The target is a dihydrodipicolinate synthase family protein.

Target sequence: MTEQRVRDTALGGIIAAILTPVHADLSIDTARLLAHARKLIADGCTRVSTFGSTGEGVSFSSDQKNAANQALLAGGVRPDQLLPAIMVSAVDTAARELKDIAALGCRHALVLPPFYYRNATLEGLVSYFEAVFERAGRPAVSFVLYNIPAMSGITITHDFVRALQAGKGAPIAGIKDSTGDLASGLAFVRAFPELSIFTGDDRVLPHLLDAGGAGMIGGLPNLYASDLAALYRTRAGDEAVRLAALAAERIAQIDATGGLLALKAGLADQNTDPAWRRAMPPLGTEFRAGHAK

Starting binder: MRRLRREFPSLFRRAFRVYKRKYDAGELSPELERAAEEFARFYFQVYLRFAQLMDRLDRGEIGRREPEFRRRLREIERDFRELERMYRRLL

This is the structural model for those sequences.
């Protein structure tokens, strides 16, 4: 039985932070994106998370991201198979993107706190999240909070989560913990059993699952979704030890050879398709005006 | 070695269940919180070293009789016994 997912845990499993393919003119290559999203789901991902860190979400406009998500739906990816990310700091921009996500029929969004403002108070952060939800018209979308302080400069603290749960903002459905710290992930699982707790670190995954975590949201599934789905199902024993060691080796190699760019290079190699290597500035250098292909 | 493959997840699960039960009952002192964090961090470090050593063995990159393998395994076994002592402090 492959049902690691229980019917009442609709938000869980292996979620790929999907890579975003781009043309030489820096437009999104929606045909490649769709083909890849379908493959990831077929290989065992429960969802694809579009336009997070691995998807270069900060490098695209709201219009580009919405059009790409619309193209995925038009191509047969269901709204419950998407987890679009909001990775902006302006209230109006975040609210617009939240409205777009709601209009797609998605019921969850991955939301990075307003980065750049490293000294924001808890009250200021709560005010930001409440303003975004209100400005968007209070849509039927729950938030997965994105904890990656190394990038955002903002830690998702337990007090902050509790303040959001008690406040007037969006319902909180989960937390993506990308700290790479097992203790941090376990503390979230412990403190918030009602939330879906995801790790962004494949090495943490089997222990997080044993503690009651919901799965992962990360970049490694772009290359190895079947193995991570197998790890999710197996959880323990000799095969789990092997799959965990393999995941650890693979992510260490990715980190050592360029992170996101290494993932794109690996996918280009797997598909024998060098167009996957192209990234948005400032990560990429291959801009050519008027060249869509 | 086969014994450790089973013992690592078993110890982790027992530790988490004890700690979760105490957390739910409101029985955690600041000292016990710190102890649980230290356990989780040390456990993770030792487990990764164990998993990597076993992967090297399974791939044939190191042999069971090599002094390096024996030394690394003894270090892991020592650290696992320390994890067991740390677990008992959570009880």
């Amino acid at each position: 039985m492959t049902e690691q997912r229980v019917r009442d845990t609709a938000l869980g499993g292996i979620i790929a932070a999907i890579l975003t393919p781009v043309h030489a003119d820096l437009s999104i290559d929606t045909a490649r994106l769709l083909a890849h999203a379908r493959k990831l789901i077929a290989d065992g991902c429960t969802r694809v998370s579009t336009f997070g860190s691995t998807g270069e979400g900060v490098s695209f406009s709201s219009d580009q991201k919405n059009a790409a998500n619309q193209a995925l739906l038009a191509g047969g990816v269901r709204p419950d198979q998407l987890l679009p990310a909001i990775m902006v700091s302006a209230v109006d921009t975040a609210a617009r993107e939240l409205k777009d996500i709601a209009a797609l029929g998605c019921r969850h969004a991955l939301v990075l706190p307003p980065f750049y403002y490293r000294n924001a108070t808890l009250e200021g952060l709560v005010s930001y999240f409440e303003a975004v939800f209100e400005r968007a018209g209070r849509p039927a979308v729950s938030f997965v909070l994105y904890n990656i302080p190394a990038m955002s400069g903002i830690t998702i603290t337990h007090d902050f989560v509790r303040a959001l749960q008690a406040g007037k903002g969006a319902p909180i459905a989960g937390i993506k913990d990308s700290t790479g710290d097992l203790a941090s992930g376990l503390a979230f699982v412990r403190a918030f059993p009602e939330l879906s707790i995801f790790t962004g670190d494949d090495r943490v995954l089997p222990h997080l699952l044993d503690a009651g975590g919901a799965g992962m949201i990360g970049g490694l599934p772009n290359l190895y979704a079947s193995d991570l789905a197998a790890l999710y199902r197996t959880r323990a024993g000799d095969e789990a030890v092997r799959l965990a060691a393999l995941a650890a080796e693979r992510i260490a190699q990715i980190d050592a050879t360029g992170g996101l760019l290494a993932l794109k290079a690996g996918l280009a190699d797997q598909n024998t398709d060098p167009a996957w290597r192209r990234a948005m500035p400032p990560l990429g250098t291959e801009f050519r005006a008027g060249h869509a292909k | 070695m086969r014994r450790l493959r089973r013992e690592f997840p078993s110890l982790f699960r027992r530790a988490f269940r004890v700690y979760k039960r105490k957390y739910d009952a409101g029985e955690l002192s600041p000292e016990l919180e710190r102890a649980a964090e230290e356990f989780a961090r040390f456990y993770f470090q030792v487990y990764l070293r164990f998993a990597q050593l076993m992967d090297r063995l399974d791939r044939g990159e190191i042999g069971r009789r090599e002094p390096e393998f024996r030394r690394r395994l003894r270090e892991i076994e020592r650290d696992f016994r320390e994890l067991e002592r740390m677990y008992r402090r959570l009880l």

All structures and binding effects here are computed predictions, not measurements.

## Mutant 1

F12→L + D55→H + R59→Y changes one residue in binder helix 1 and two in helix 2. The starting binder is the first parent and has no reliable placement on the target, so its contacts are unknown. The mutant underperforms in silico and is dropped. It cannot be placed either, leaving the result unexplained.

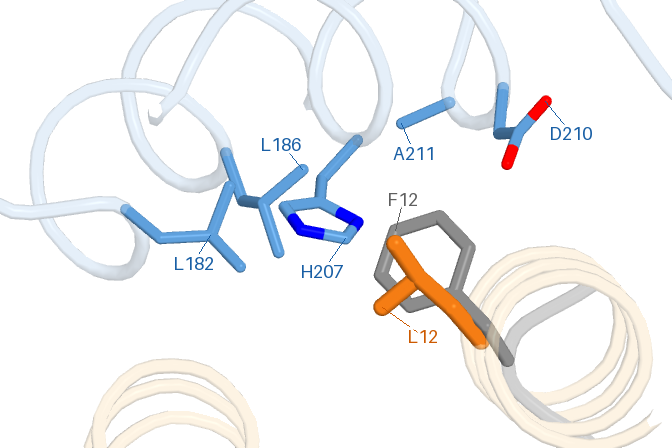
F12→L near target L186 and H207, with the old side chain gray, the new one orange and target residues blue. Each close-up shows one of several predicted models, with close polar atoms joined by dashes; the discussion ignores those that don't recur across predictions.

## Mutant 2

Y43→D + D55→L + D58→E changes three helix 2 residues, again with no known contacts. The modelled interaction gets much stronger, and this becomes the parent. D43 hydrogen-bonds to target H207, L55 rests against target A245 and L246, and E58 forms a salt bridge with target R242. Leucine plausibly suits that nonpolar patch better than a charged aspartate, though any of the three mutations may contribute.

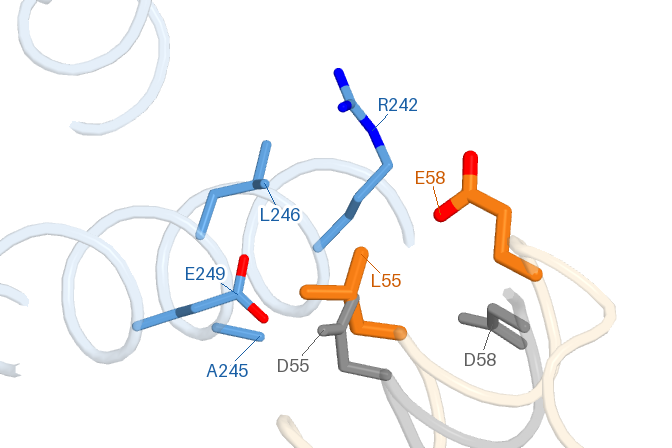
D55→L and D58→E beside target R242, A245 and L246.

## Mutant 3

In Y23→R + E37→D + L48→D, the original tyrosine hydrogen-bonds to target R162 and lies against target R190 and A191. E37 touches target A183, and L48 grazes target A248. The modelled interaction gets weaker, so the parent stays.

R23 hydrogen-bonds to the backbone of target R190 and D37 pairs with its charge, but binder Y19 and K20 lose their hydrogen bonds to it. The new links may not repay those lost, and D48 puts a charge beside nonpolar target A248.

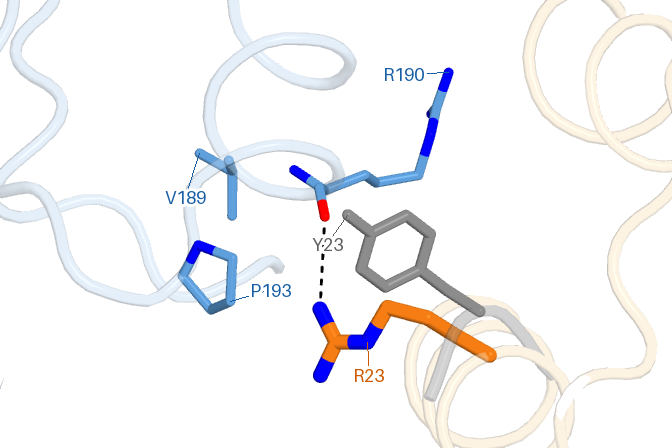
Y23→R near target V189 and R190, with the parent overlaid on the mutant's pose.

## Mutant 4

R13→Q + A51→L + L55→E alters a salt bridge to target D210 and two residues touching target A245. This mutant underperforms badly in silico and has no dependable pose. Losing the bridge, crowding position 51 and charging a nonpolar contact are all possible causes.

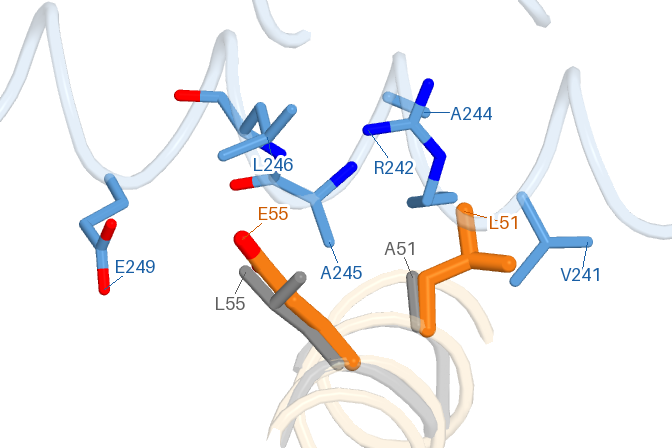
A51→L and L55→E near target A245 and L246, overlaid on the parent's pose.

## Mutant 5

Next is F12→H + R13→H + R59→N. F12 sits among target L186, H207, D210 and A211, while R13 and R59 form salt bridges with target D210 and E249, respectively. The modelled interaction gets far weaker, and the binder's placement becomes uncertain. Histidine may be too polar for the F12 site, and neither arginine replacement reliably carries a positive charge.

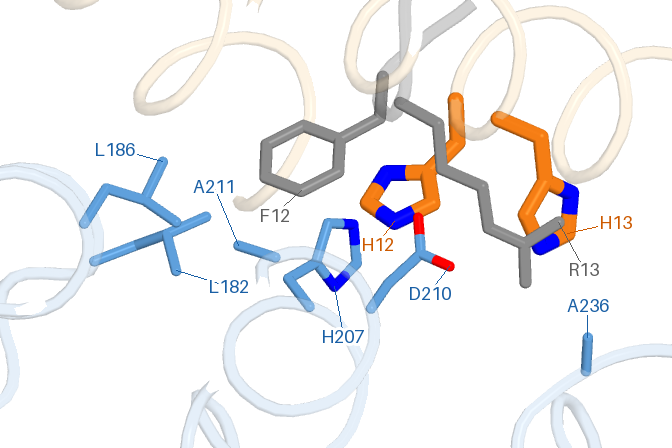
F12→H and R13→H beside target L186, H207 and D210.

## Mutant 6

R13→L + F16→Y + E33→W replaces the charged partners of target D210 and R190, plus a ring nestled among target L186, V189, R190 and A211. In silico it falls far below the parent. No contacts can be trusted, but two salt bridges can no longer form, and the added hydroxyl may fit poorly at a largely nonpolar site.

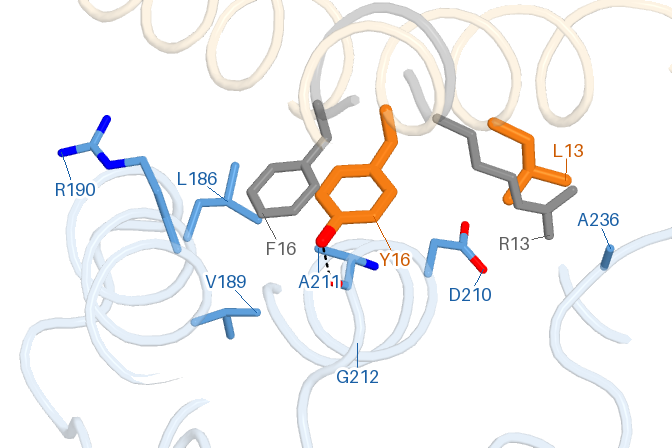
R13→L and F16→Y near target L186, V189 and D210.

## Mutant 7

F16→Y + E37→A + R59→M changes the same ring, along with the contact to target A183 and the bridge to target E249. The modelled interaction gets much weaker, with no clear pose. Sharing F16→Y with mutant 6 casts suspicion on the tyrosine, although neither mutant isolates it.

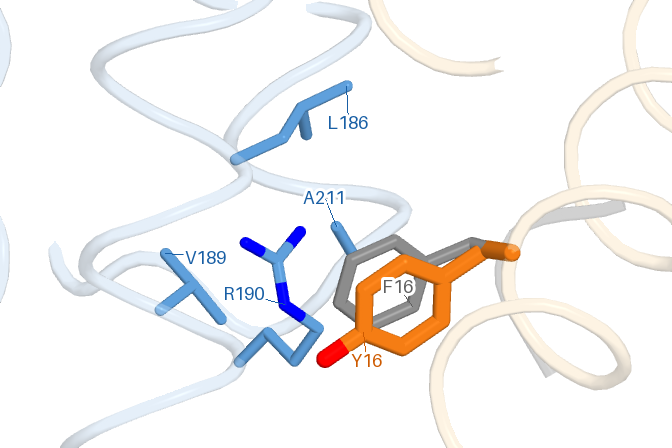
F16→Y among target L186, V189, R190 and A211.

## Mutant 8

R5→T replaces a helix 1 arginine that touches target V241 and forms a salt bridge with target D238. The mutant outperforms in silico and becomes the parent. T5 sits against target G237 instead. Accommodating arginine's charged group here may cost more than its salt bridge returns, though the contacts alone do not explain the gain.

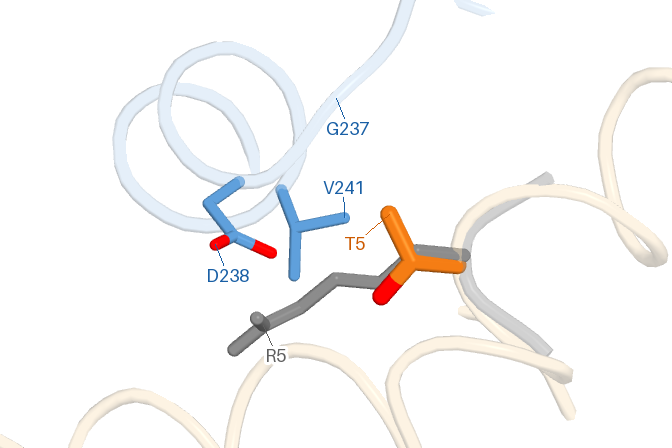
R5→T beside target G237, D238 and V241.

## Mutant 9

Before D24→E + F44→L + E58→R, binder D24 only brushes target R190, F44 lies against target L182, R203 and V204, and E58 touches target R242. The modelled interaction gets stronger, and all three mutations carry forward.

E24 makes no lasting contact. L44 meets target L182 and H207, and binder L48 now reaches target R203. R58 forms a salt bridge with target E239, despite lying near the like charge of target R242. The smaller leucine may let helix 2 settle better, and the bridge may also help.

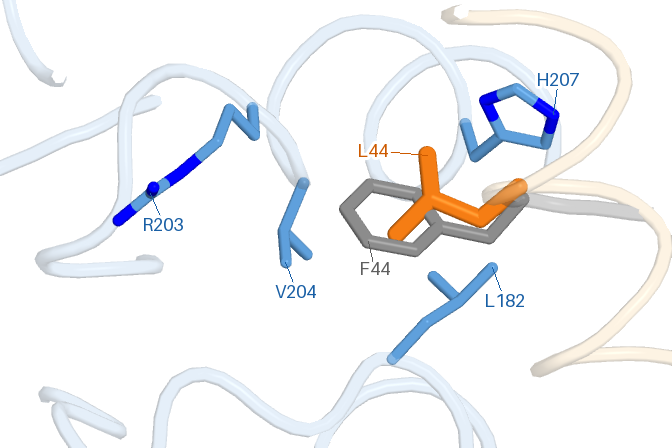
F44→L among target L182, R203, V204 and H207.

## Mutant 10

R13→S + Y23→L + R58→E replaces the salt-bridge partners of target D210 and E239 and the hydrogen-bond partner of target R162. It underperforms in silico by a wide margin. All three links disappear, although L23 still touches target R190 and E58 touches target R242. Binder F12, F16 and Y19 also lose some packing, suggesting that helix 1 loosens.

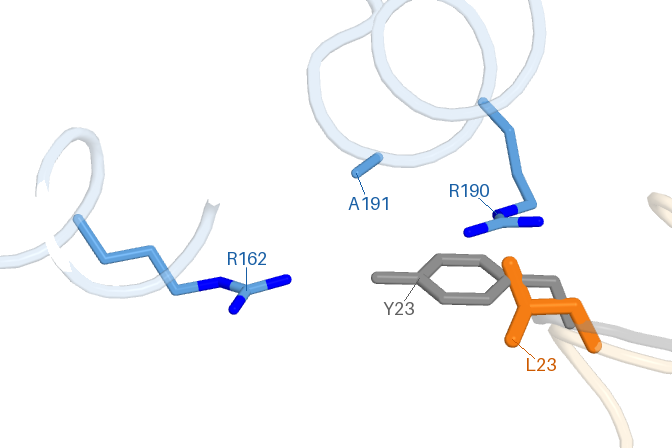
Y23→L beside target R162, R190 and A191.

## Mutant 11

A15→F + L57→G + R58→D changes two residues with no consistent target contact and the arginine paired with target E239. The modelled interaction gets far weaker, and no reliable pose emerges. D58 could repel target E239, while glycine may destabilize helix 2 and phenylalanine may crowd the binder's own fold.

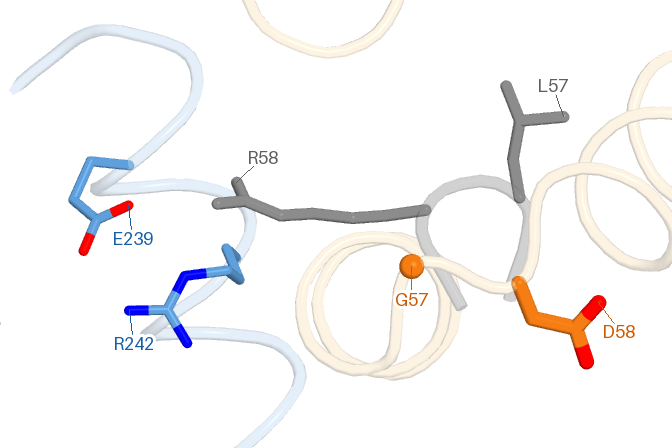
L57→G and R58→D with target E239 and R242, overlaid on the parent's pose.

## Mutant 12

In R13→Q + M54→R + L55→K, the old residues contact target D210, target V241 and the target A245/L246 patch, respectively. The mutant heavily underperforms in silico and cannot be placed with confidence. Likely costs are the missing salt bridge and two new charges facing nonpolar surface.

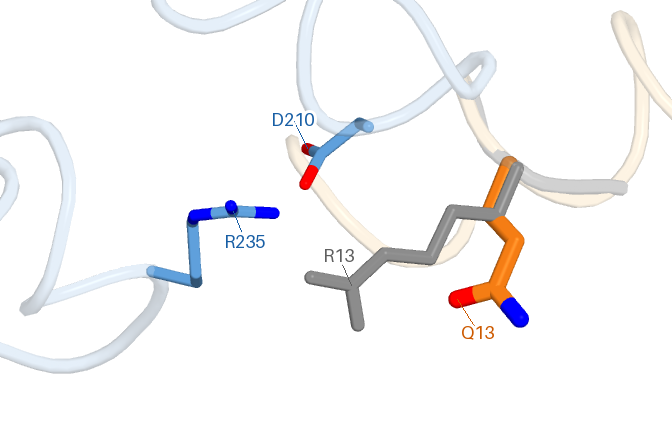
R13→Q near target D210 and R235, overlaid on the parent's pose.

## Mutant 13

T5→V + E24→D + R58→S changes the contact with target G237, a residue with no regular partner, and the bridge to target E239. The modelled interaction is essentially unchanged, and the parent stays.

V5 touches target G237 and V241, D24 brushes target R190, and S58 has no lasting contact. The bridge therefore looks dispensable, unless the other changes compensate. This points tentatively to F44→L as the useful part of mutant 9.

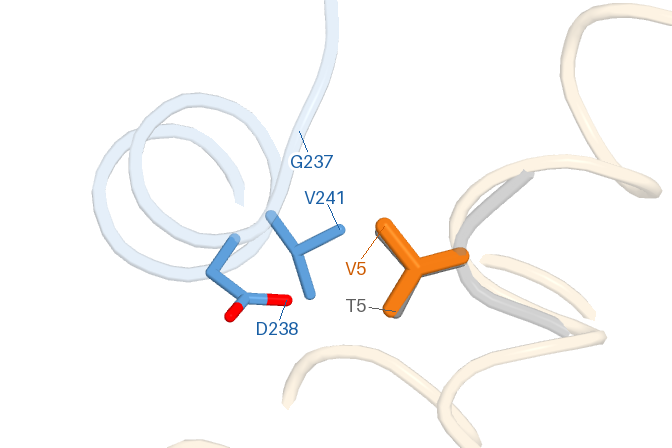
T5→V beside target G237, D238 and V241.

## Mutant 14

F12→S + E33→M + Y47→H replaces the ring near target L186 and H207, the salt-bridge partner of target R190, and a tyrosine lying on target H207 and V241. The modelled interaction gets much weaker. S12 only grazes target H207, M33 has no stable partner, and H47 keeps target H207 but loses V241. Reduced aromatic packing and the missing bridge are both plausible causes.

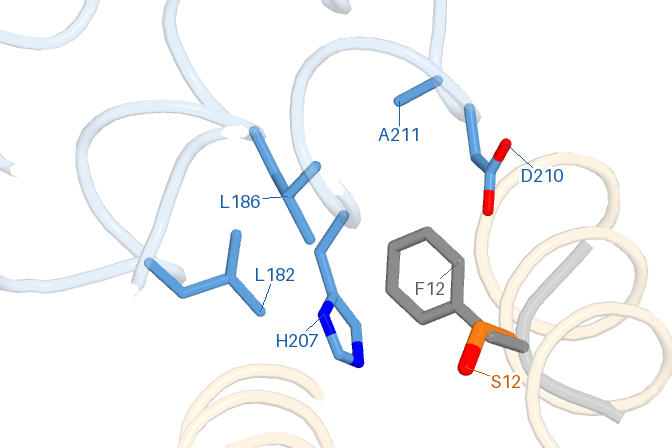
F12→S among target L186, H207, D210 and A211.

## Mutant 15

T5→M changes only the threonine resting on target G237. It performs on a par with the parent in silico and is not kept. M5 reaches target D238 and V241, as the original arginine did, suggesting that arginine's drawback lies more in its charged group than its length.

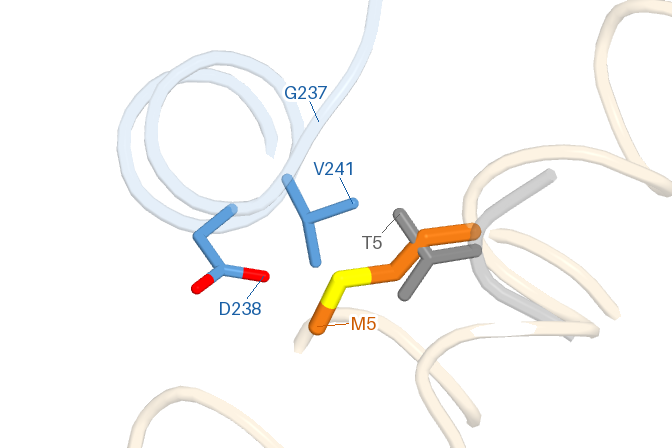
T5→M beside target G237, D238 and V241.

## Mutant 16

With Y19→I + L55→M + R59→H, the outgoing tyrosine touches target L186 and hydrogen-bonds to target R190. L55 covers target A245 and L246, and R59 pairs with target E249. The modelled interaction holds about level, so the parent is retained.

I19 still touches target R190, M55 covers the same patch as leucine, and H59 just brushes target R242. Preserved nonpolar packing may matter more here than the lost hydrogen bond and salt bridge.

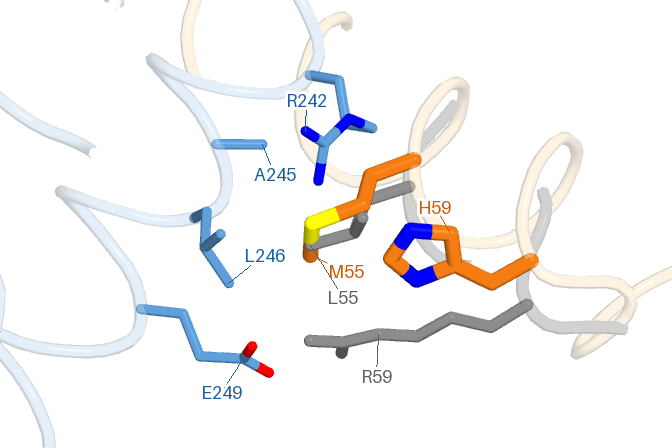
L55→M and R59→H near target R242, A245, L246 and E249.

## The best design and what the target favors

Mutant 9 is the best overall and far outperforms the start in silico. Relative to the start, it carries R5→T + D24→E + Y43→D + F44→L + D55→L + D58→R.

Final binder: MRRLTREFPSLFRRAFRVYKRKYEAGELSPELERAAEEFARFDLQVYLRFAQLMLRLRRGEIGRREPEFRRRLREIERDFRELERMYRRLL

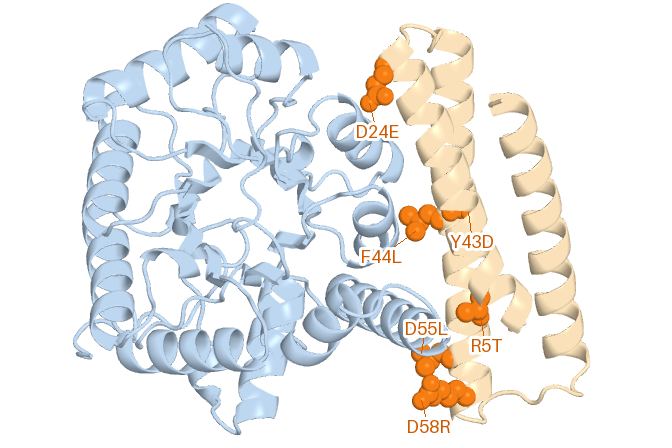
The final complex, with the target pale blue, the binder pale orange and side chains that differ from the start as orange spheres.

The predictions favor nonpolar packing from two binder helices, supported by polar links, although most evidence comes from combined mutations. On helix 1, they favor phenylalanines at 12 and 16 against target L186 and A211, and arginine at 13 opposite target D210. Binder Y23 and E33 appear worth keeping for their links to target R162 and R190. Position 5 accepts threonine, valine or methionine, and does less well with arginine.

On helix 2, the favored set has D43 hydrogen-bonded to target H207, with binder L44 and Y47 packed alongside. A small residue at 51, methionine at 54 and leucine or methionine at 55 cover target V241, A245 and L246. The salt bridges from binder 58 and 59 and the hydrogen bond from binder 19 seem more negotiable.

The predictions argue against charges at binder 54 and 55, small or polar residues at 12, tyrosine at 16 and loss of R13. Glycine within helix 2 and extra bulk at 15 also warrant caution, even though those changes fall away from the target contacts.